The surface our antibody covers is a short helical stretch of a bacterial helix-turn-helix domain protein, together with nearby loops, part of another helix and a bit of strand. It offers a mix of hydrophobic, aromatic and charged side chains. Every structure and every change in binding here comes from computational prediction, with nothing measured at the bench.

Here is the target: MAGIRAARLDRSPRLQRVLELLSDGRWYSTLDIVIGAGVCAVNSCIAELRANGIPVVCRRVGRERFEYRIGSSDGRA

And here is the starting antibody Fv: VH: QVQLQESGPGLVKPSETLSLTCTVSGFSVKDNLLHWVRQAPGKGLEWLGVIAIGLNTLYNTPFTSRLTISVDTSKNQFSLKLSSVTAADTAVYYCARLHHLALDHWGQGTLVTVSS VL: EIVLTQSPDFQSVTPKEKVTITCRASQSVSEKFHWYQQKPDQSPKLLIKHASVLQSGIPSRFSGSGSGTDFTLTINSLEAEDAATYYCQQSDDYPRTFGQGTKLEIK

A model of the two together, with the target as the first chain:
């Protein structure tokens, strides 16, 4: 079986929309990403962005409520 | 330059459907979010709803049974329909663009009066 | 839904004075909080985004502060053109909600 199932970022309009939404480095909720990037499976999109080298971080902000942002690469290179 | 302009009939009879169009330039409706907001005369701002890029909609709770927001990508337009209107729906209606969680550009607004 | 309560509802102010408008959210919205200015017979205009970031083209006499539940808009040296109604708005959750507005008039 193939070991990688992540879409390529340069060929995926949905991943590009999520990346553009997150591009200001601010925190976005799961629902913000569903609405703002027009995607259904946020966890999948985040995993695929990470597989493409985008340092997306997640935080919990309540019961069943999570937020995502692009982390800083200068502190983790 | 980003511009938004609302248009539609200024007078609507009670029980009928209010229908508005937001025509945009300087960006594509297929790549951007538009929110609808209204303001009754002398009152504050009331958020109505949004259409997601994937055409999913989210409406404010009081409007879920009456409100339809749609997009026409060929005309670069967003539309709002509000059914079964009453005098309480008299307001200035605005479309506004969402950019990174803020409504950074607003149309000029269009007054809709609901009267017999 | 998240309720935003502005204070004061109305304020009559003298030019050159410092003006402070507050807004309290019914639950934390972190910095997902914005201020709009609406002059008479005009549409709202974004002033401050993300609690404290001045929108492009807005004069530096405007500033915003706060995080969580308590937010402040400050006009450091009021000018006559600042007579308007000011609205706070949260973007932390749906539905998006606005404060009831604060009307500023010039004495």
């Amino acid at each position: 079986m193939a070991g990688i199932r992540a879409a390529r970022l340069d060929r995926s309009p949905r991943l590009q929309r999520v990346l553009e939404l997150l591009s200001d480095g601010r925190w976005y909720s799961t629902l913000d990403i569903v609405i703002g990037a027009g995607v259904c499976a946020v966890n999948s999109c985040i995993a695929e962005l990470r597989a493409n080298g985008i340092p997306v971080v997640c935080r919990r902000v309540g019961r069943e409520r999570f937020e995502y942002r692009i982390g800083s690469s200068d502190g983790r290179a | 330059q980003v511009q938004l302009q609302e248009s539609g009939p200024g007078l609507v009879k009670p029980s009928e459907t209010l229908s508005l169009t937001c025509t945009v330039s300087g960006f594509s409706v297929k790549d951007n979010l538009l929110h609808w907001v209204r303001q009754a005369p002398g009152k504050g701002l009331e958020w109505l709803g949004v259409i997601a890029i994937g055409l999913n909609t989210l409406y404010n709770t009081p409007f879920t049974s009456r409100l339809t927001i749609s997009v026409d990508t060929s005309k670069n337009q967003f539309s709002l329909k509000l059914s079964s209107v009453t005098a309480a729906d008299t307001a200035v209606y605005y479309c506004a663009r969402l950019h990174h969680l803020a409504l950074d550009h607003w149309g000029q607004g269009t007054l809709v009066t609901v009267s017999s | 839904e998240i309720v935003l309560t502005q204070s004061p509802d109305f304020q009559s102010v003298t030019p050159k004075e410092k003006v402070t408008i507050t807004c309290r959210a019914s639950q934390s919205v972190s910095e997902k909080f914005h201020w709009y200015q609406q002059k008479p017979d005009q549409s709202p205009k974004l002033l401050i985004k993300h609690a404290s970031v001045l929108q492009s083209g807005i004069p530096s006499r405007f500033s915003g502060s706060g995080s969580g539940t308590d937010f402040t808009l400050t006009i450091n040296s009021l000018e006559a053109e600042d007579a308007a109604t000011y609205y706070c708005q949260q973007s932390d959750d749906y539905p998006r909600t606005f404060g009831q507005g604060t009307k500023l008039e010039i004495k």

Numbering runs sequentially along each chain, and binder residues always carry VH or VL. At the start, VH CDR1 and CDR2 lie over target I35, VH CDR3 reaches target L21, D24 and Y28, and VL pairs charges with target D32, R65 and E67. We compare each mutant with the best design so far, which we call the parent.

We begin with VH A52G, a far better predicted binder. The alanine, in CDR2, rests against target I35, whereas glycine hardly reaches it. Next door, VH I53 leaves target R17 and gains a main-chain hydrogen bond with the backbone of target I35. Removing one methyl group probably lets the two backbones approach. This mutant becomes the parent.

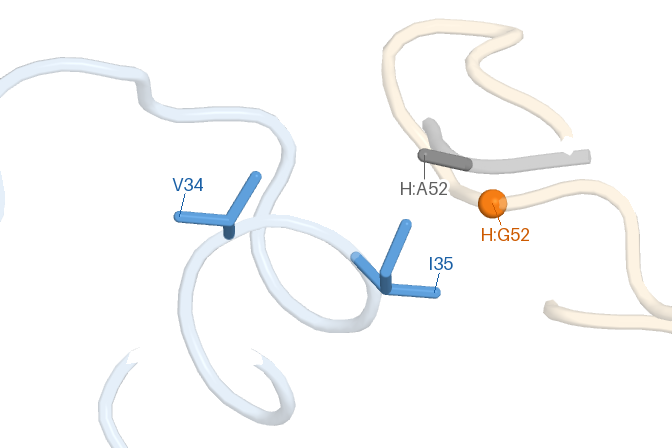
VH A52G beside target V34 and I35, with the old side chain in gray, the new residue in orange and the target in blue. In every panel, a dashed line is a polar contact in that particular model; the text counts only contacts that most of the models share.

Next, VH G52M + VH L101R + VL S30Y + VL K32V is predicted to be severely damaging. In the parent, VH L101 lies against target Y28, and VL K32 forms salt bridges with target D32 and E67 and a hydrogen bond to the backbone of target W27. The mutant cannot be placed reliably, so lost charge pairing and crowding at VH 52 are only suspects.

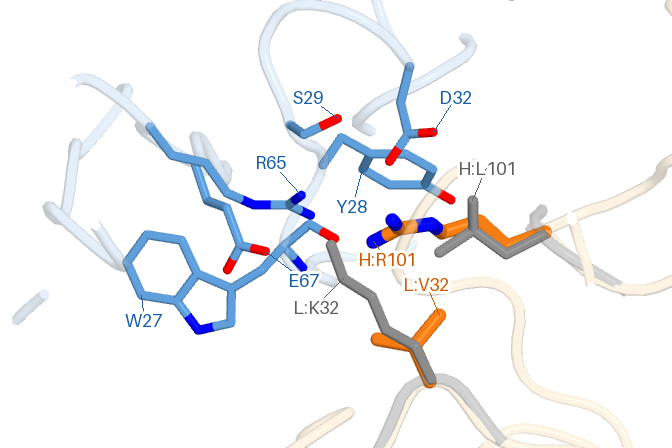
VL K32V and VH L101R, laid onto the parent's pose near target W27, Y28, D32 and E67.

VH I53V + VL K32F + VL D92E + VL D93Q also gives a much poorer predicted binder, with no dependable pose. Phenylalanine cannot make the lysine's salt bridges, and glutamine lacks the charge that pairs VL D93 with target R65. Those losses may matter, but we cannot separate the four edits.

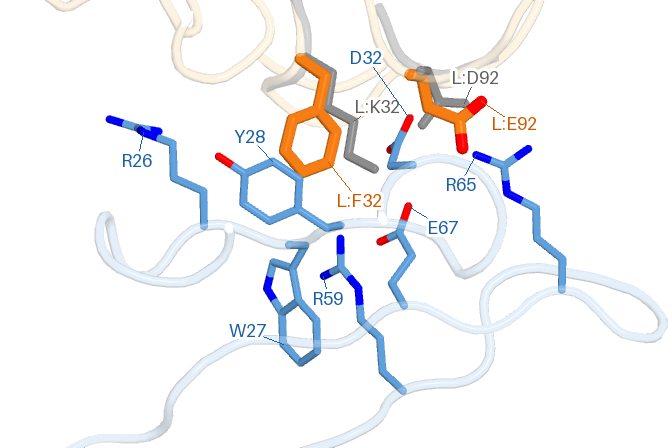
VL K32F and VL D92E, overlaid on the parent's pose with target W27, D32, R65 and E67.

Now take VH G54N, which is predicted to be neutral. This CDR2 glycine only grazes target G38. Asparagine settles against that loop residue and hydrogen-bonds to its backbone. A polar group has to give up water to make such a bond, which may cancel the gain. We keep the parent.

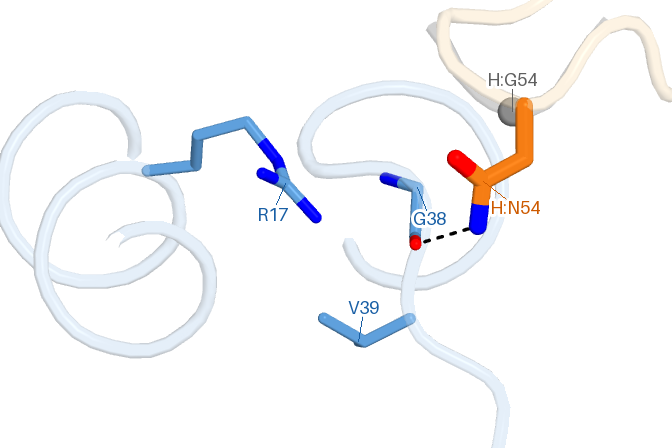
VH G54N with target R17, G38 and V39.

Over in VL CDR2, VL V53K is predicted to be tolerated, with no real change. The valine scarcely meets target R26, and lysine brings a like charge near it. A flexible side chain at the rim can presumably turn toward solvent. The edit is not carried forward.

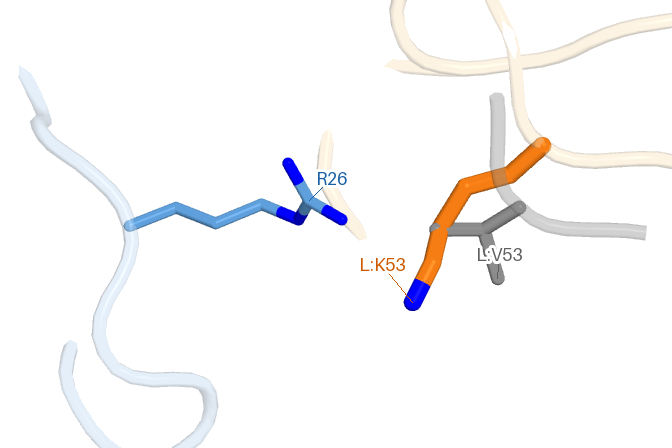
VL V53K next to target R26.

VH L101I is predicted to be deleterious. Both leucine and isoleucine at this CDR3 position lean on target Y28, so the contacts don't explain the drop. Isoleucine branches closer to the backbone and may fit the loop less comfortably. Leucine stays.

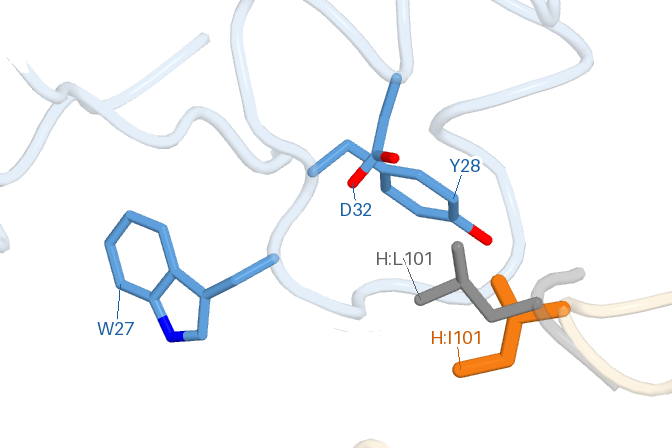
VH L101I among target W27, Y28 and D32.

With VH I53W, the prediction is neutral. Tryptophan keeps the backbone hydrogen bond to target I35 and the contacts with target A37 and G38, while trading target G36 for R17. VH N56 also gains a hydrogen bond to the backbone of target V34. There seems to be room for bulk here but no reward for it, and the parent stands.

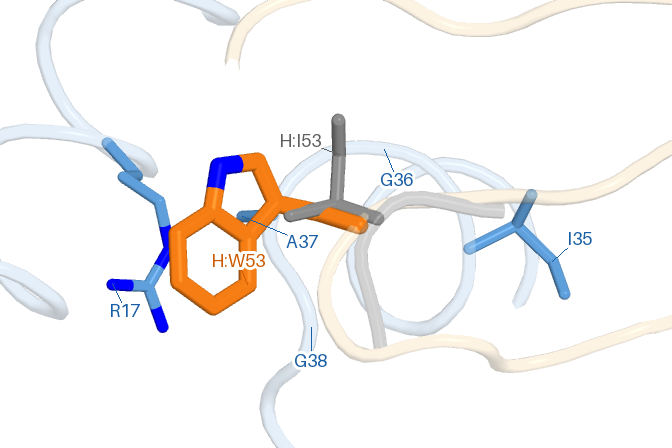
VH I53W with target R17 and the stretch from I35 to G38.

Moving to VH CDR1, VH L33T is predicted to be advantageous. Leucine presses on target I35 and G36, while the smaller threonine only brushes them. So less contact gives a better result, perhaps because a short polar side chain suits the exposed backbone at the end of this helix. Our parent now carries VH L33T + VH A52G.

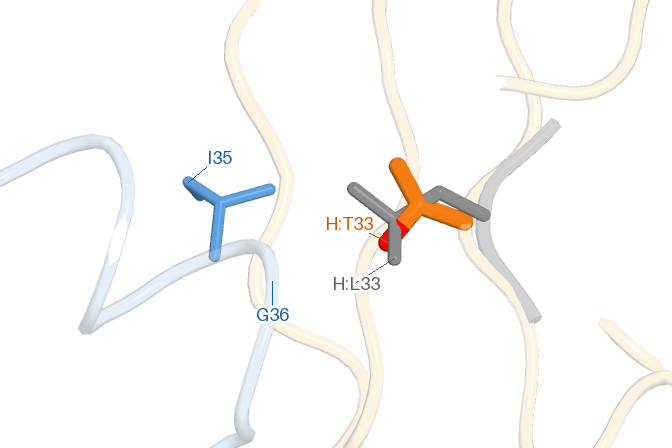
VH L33T facing target I35 and G36.

VH G54K + VH L58M + VL S30L + VL D92E is predicted to be strongly deleterious. The new lysine sits near the like charge of target R17, and methionine keeps the leucine's contact with target L31 but loses target I35. VL L30 reaches target V61, and VL E92 pairs with target R65 as the aspartate does.

Elsewhere, new contacts appear, including a salt bridge from VL E31 to target R59. However, VH I53 and VH H100 lose their hydrogen bonds to the backbone of target I35 and L21, respectively. The losses appear to outweigh the gains, though no single edit can take the blame.

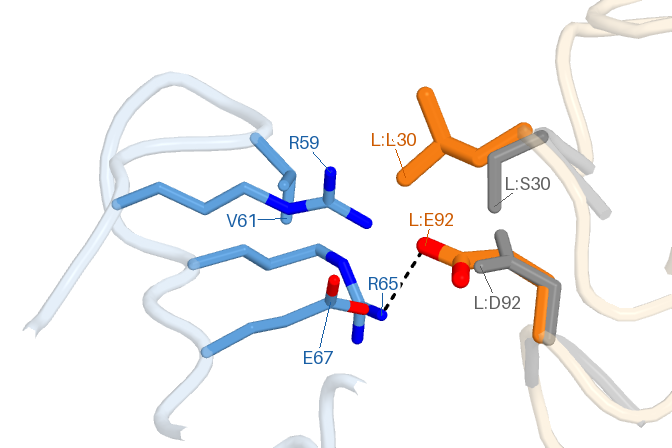
VL D92E and VL S30L near target R59, V61, R65 and E67.

Back in VH CDR3, VH H100R is predicted to be tolerated, without any gain. Histidine hydrogen-bonds to target D24, Y28 and the backbone of L21. Arginine keeps that backbone bond, adds bonds to target S23 and the backbone of E20, and forms salt bridges with target E20 and D24. This acidic patch seems to accept either residue, and we stay with histidine.

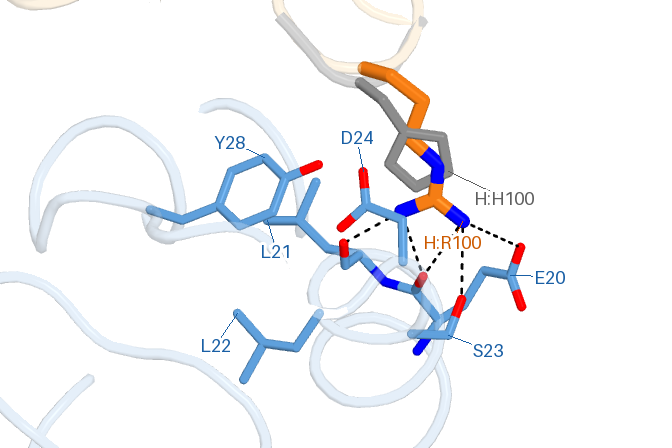
VH H100R with target E20, L21, S23, D24 and Y28.

VH G54N comes up again on the current parent, and is again predicted to be neutral. Asparagine makes fuller contact with target G38 than glycine does, and VH T33 picks up a hydrogen bond to the backbone of target I35. An extra contact evidently doesn't guarantee an improvement. The parent is unchanged.

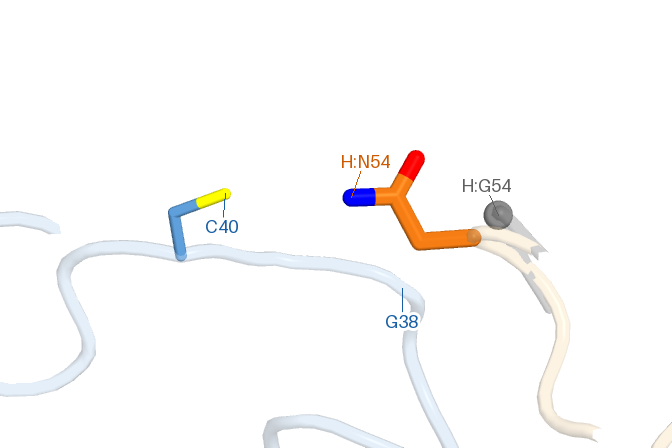
VH G54N beside target G38 and C40.

Now consider VH I53A + VH G54N + VH L98Q + VL H50W, a better predicted binder. VH A53 touches target R17, giving up the isoleucine's contacts along target I35 to G38, backbone bond included. VH N54 covers target G38 and V39, and VH Q98 just reaches target G36, where leucine has no lasting contact. VL W50 extends the histidine's contact with target R26 to Y28, as a broader ring can.

Meanwhile, VH T33 closes in on target I35 and hydrogen-bonds to the backbone of target I35 and G36. VH H100 loses its hydrogen bonds to target D24 and Y28, and VL K32 loses its bond to target W27. VH G54N alone is neutral in the earlier predictions and the other edits are never isolated, so the credit goes to the set. All four enter the parent.

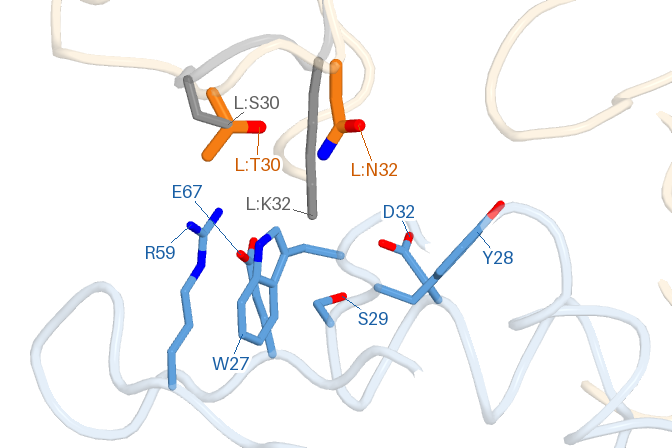
VL K32N and VL S30T, placed on the parent's pose near target W27, D32, R59 and E67.

That comparison is made against the parent carrying VH L33T + VH A52G, as is the one that comes just before it in the series: VH G52D + VH N56G + VL S30T + VL K32N, which is predicted to be severely damaging. No trustworthy pose emerges. VH N56 and VL S30 only skim the target in that parent, but aspartate would put a charge beside hydrophobic target I35, and asparagine cannot form the lysine's salt bridges. Either could contribute, and none of these edits is kept. We go on from the parent that includes VH I53A + VH G54N + VH L98Q + VL H50W.

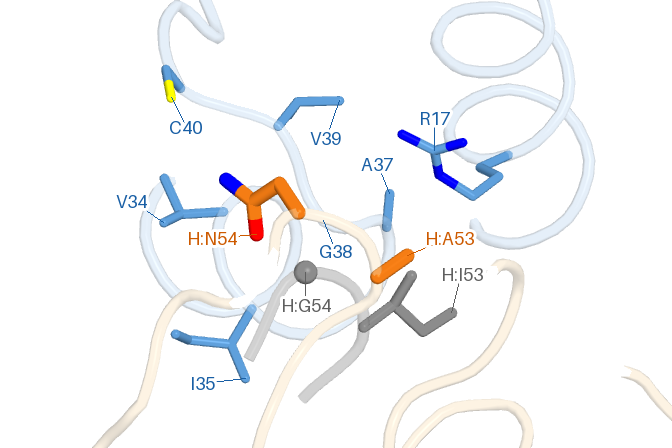
VH I53A and VH G54N with target R17, I35, G38 and V39.

VH N54S + VH Q98N + VL K32P + VL S91P is a far poorer predicted binder. The antibody adopts a different pose, in which none of the edited residues keeps a steady hold on the target. The contacts from VH 54 to target G38 and V39 are gone, as are the salt bridges from VL 32. The prolines may distort their loops, but that is an inference.

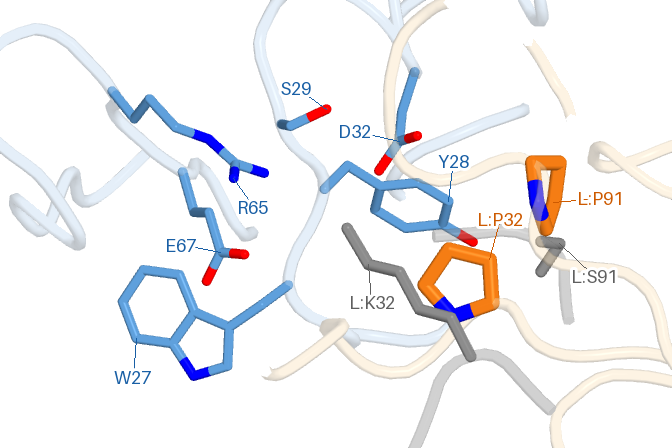
VL K32P and VL S91P with target W27, Y28, D32 and E67.

For VH D31Y, in CDR1, the predicted effect is neutral. Tyrosine lies against target R17, which the aspartate hardly reaches. At the same time VH A53 loses target R17 and VH N54 loses target V39. It looks like an even trade, and we keep the aspartate.

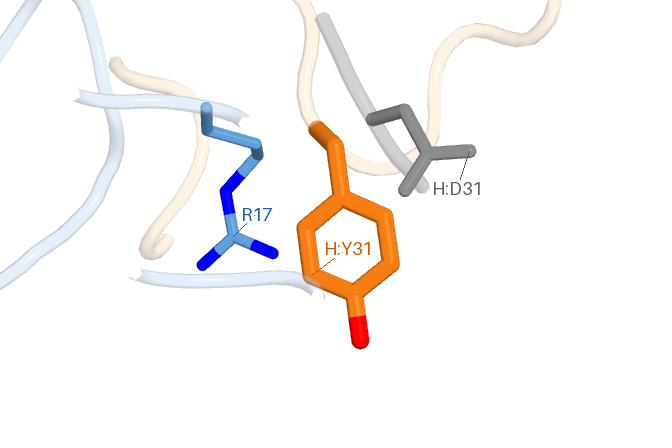
VH D31Y next to target R17.

The charge reversal VL K32E is predicted to be damaging. Lysine pairs with target D32 and E67 while sitting near the like charge of target R65. Glutamate does the opposite, pairing with the arginine and facing both acids. Here the position is changed on its own, and the result suggests that satisfying the acids matters more. Lysine stays.

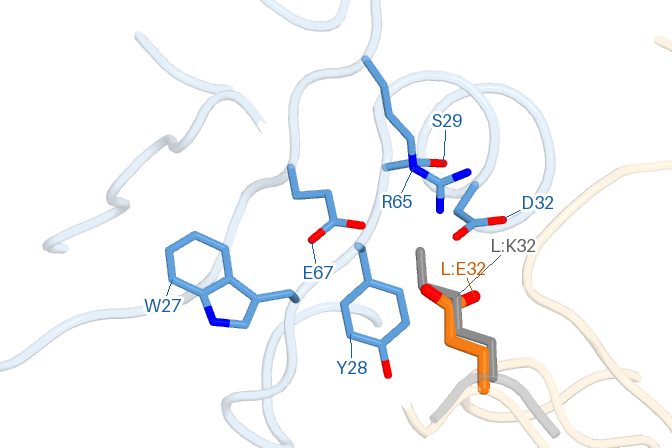
VL K32E among target D32, R65 and E67.

VL Y94R, in CDR3, yields a poorer predicted binder. Tyrosine covers target L31 and I35, whereas arginine finds no stable partner. A charged, flexible side chain is probably a poor substitute for a ring on this hydrophobic face of the helix, and the edit is dropped.

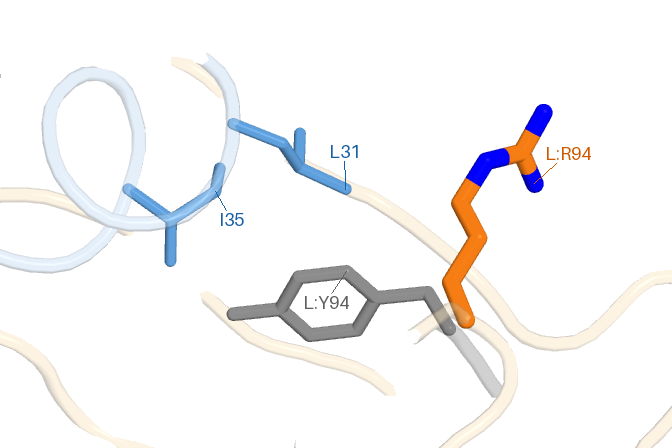
VL Y94R with target L31 and I35.

So the best design in the series carries VH L33T + VH A52G + VH I53A + VH G54N + VH L98Q + VL H50W. It is a far better predicted binder than the start, and its interface is modelled with confidence.

Here is its sequence: VH: QVQLQESGPGLVKPSETLSLTCTVSGFSVKDNTLHWVRQAPGKGLEWLGVIGANLNTLYNTPFTSRLTISVDTSKNQFSLKLSSVTAADTAVYYCARQHHLALDHWGQGTLVTVSS VL: EIVLTQSPDFQSVTPKEKVTITCRASQSVSEKFHWYQQKPDQSPKLLIKWASVLQSGIPSRFSGSGSGTDFTLTINSLEAEDAATYYCQQSDDYPRTFGQGTKLEIK

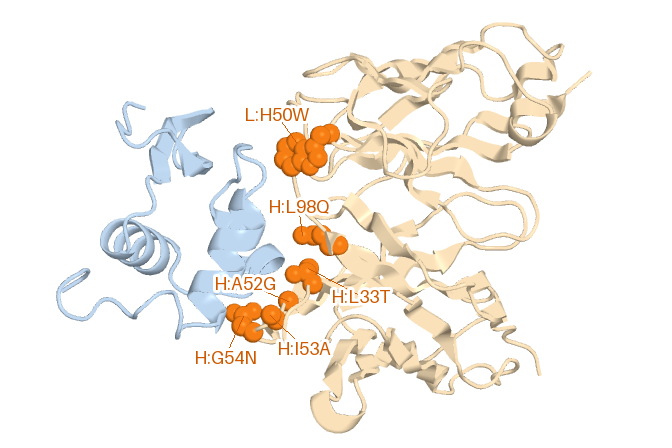
The whole final complex, with the target in pale blue, the binder in pale orange and side chains that differ from the start as orange spheres.

What does this target want from a binder? Around target I35 and G36, the predictions favor small residues: glycine at VH 52, and threonine at VH 33, where it can hydrogen-bond to the backbone. They surround target I35 with hydrophobic side chains, VH V50, VH L58 and the ring of VL Y94. Against target Y28 they favor leucine at VH 101, with tryptophan at VL 50 supported only as part of a set. The acidic patch at target E20 and D24 accepts histidine or arginine at VH 100. Target D32 and E67 are best met by lysine at VL 32, while an acid at VL 92 pairs with target R65.

The predictions leave some freedom at VH 31, VH 53, VH 54 and VL 53. They argue against an acid at VL 32, arginine at VL 94 and isoleucine at VH 101. On the less direct evidence of combined edits, they also disfavor bulk or charge at VH 52, uncharged replacements for VL K32, and prolines at VL 32 and VL 91.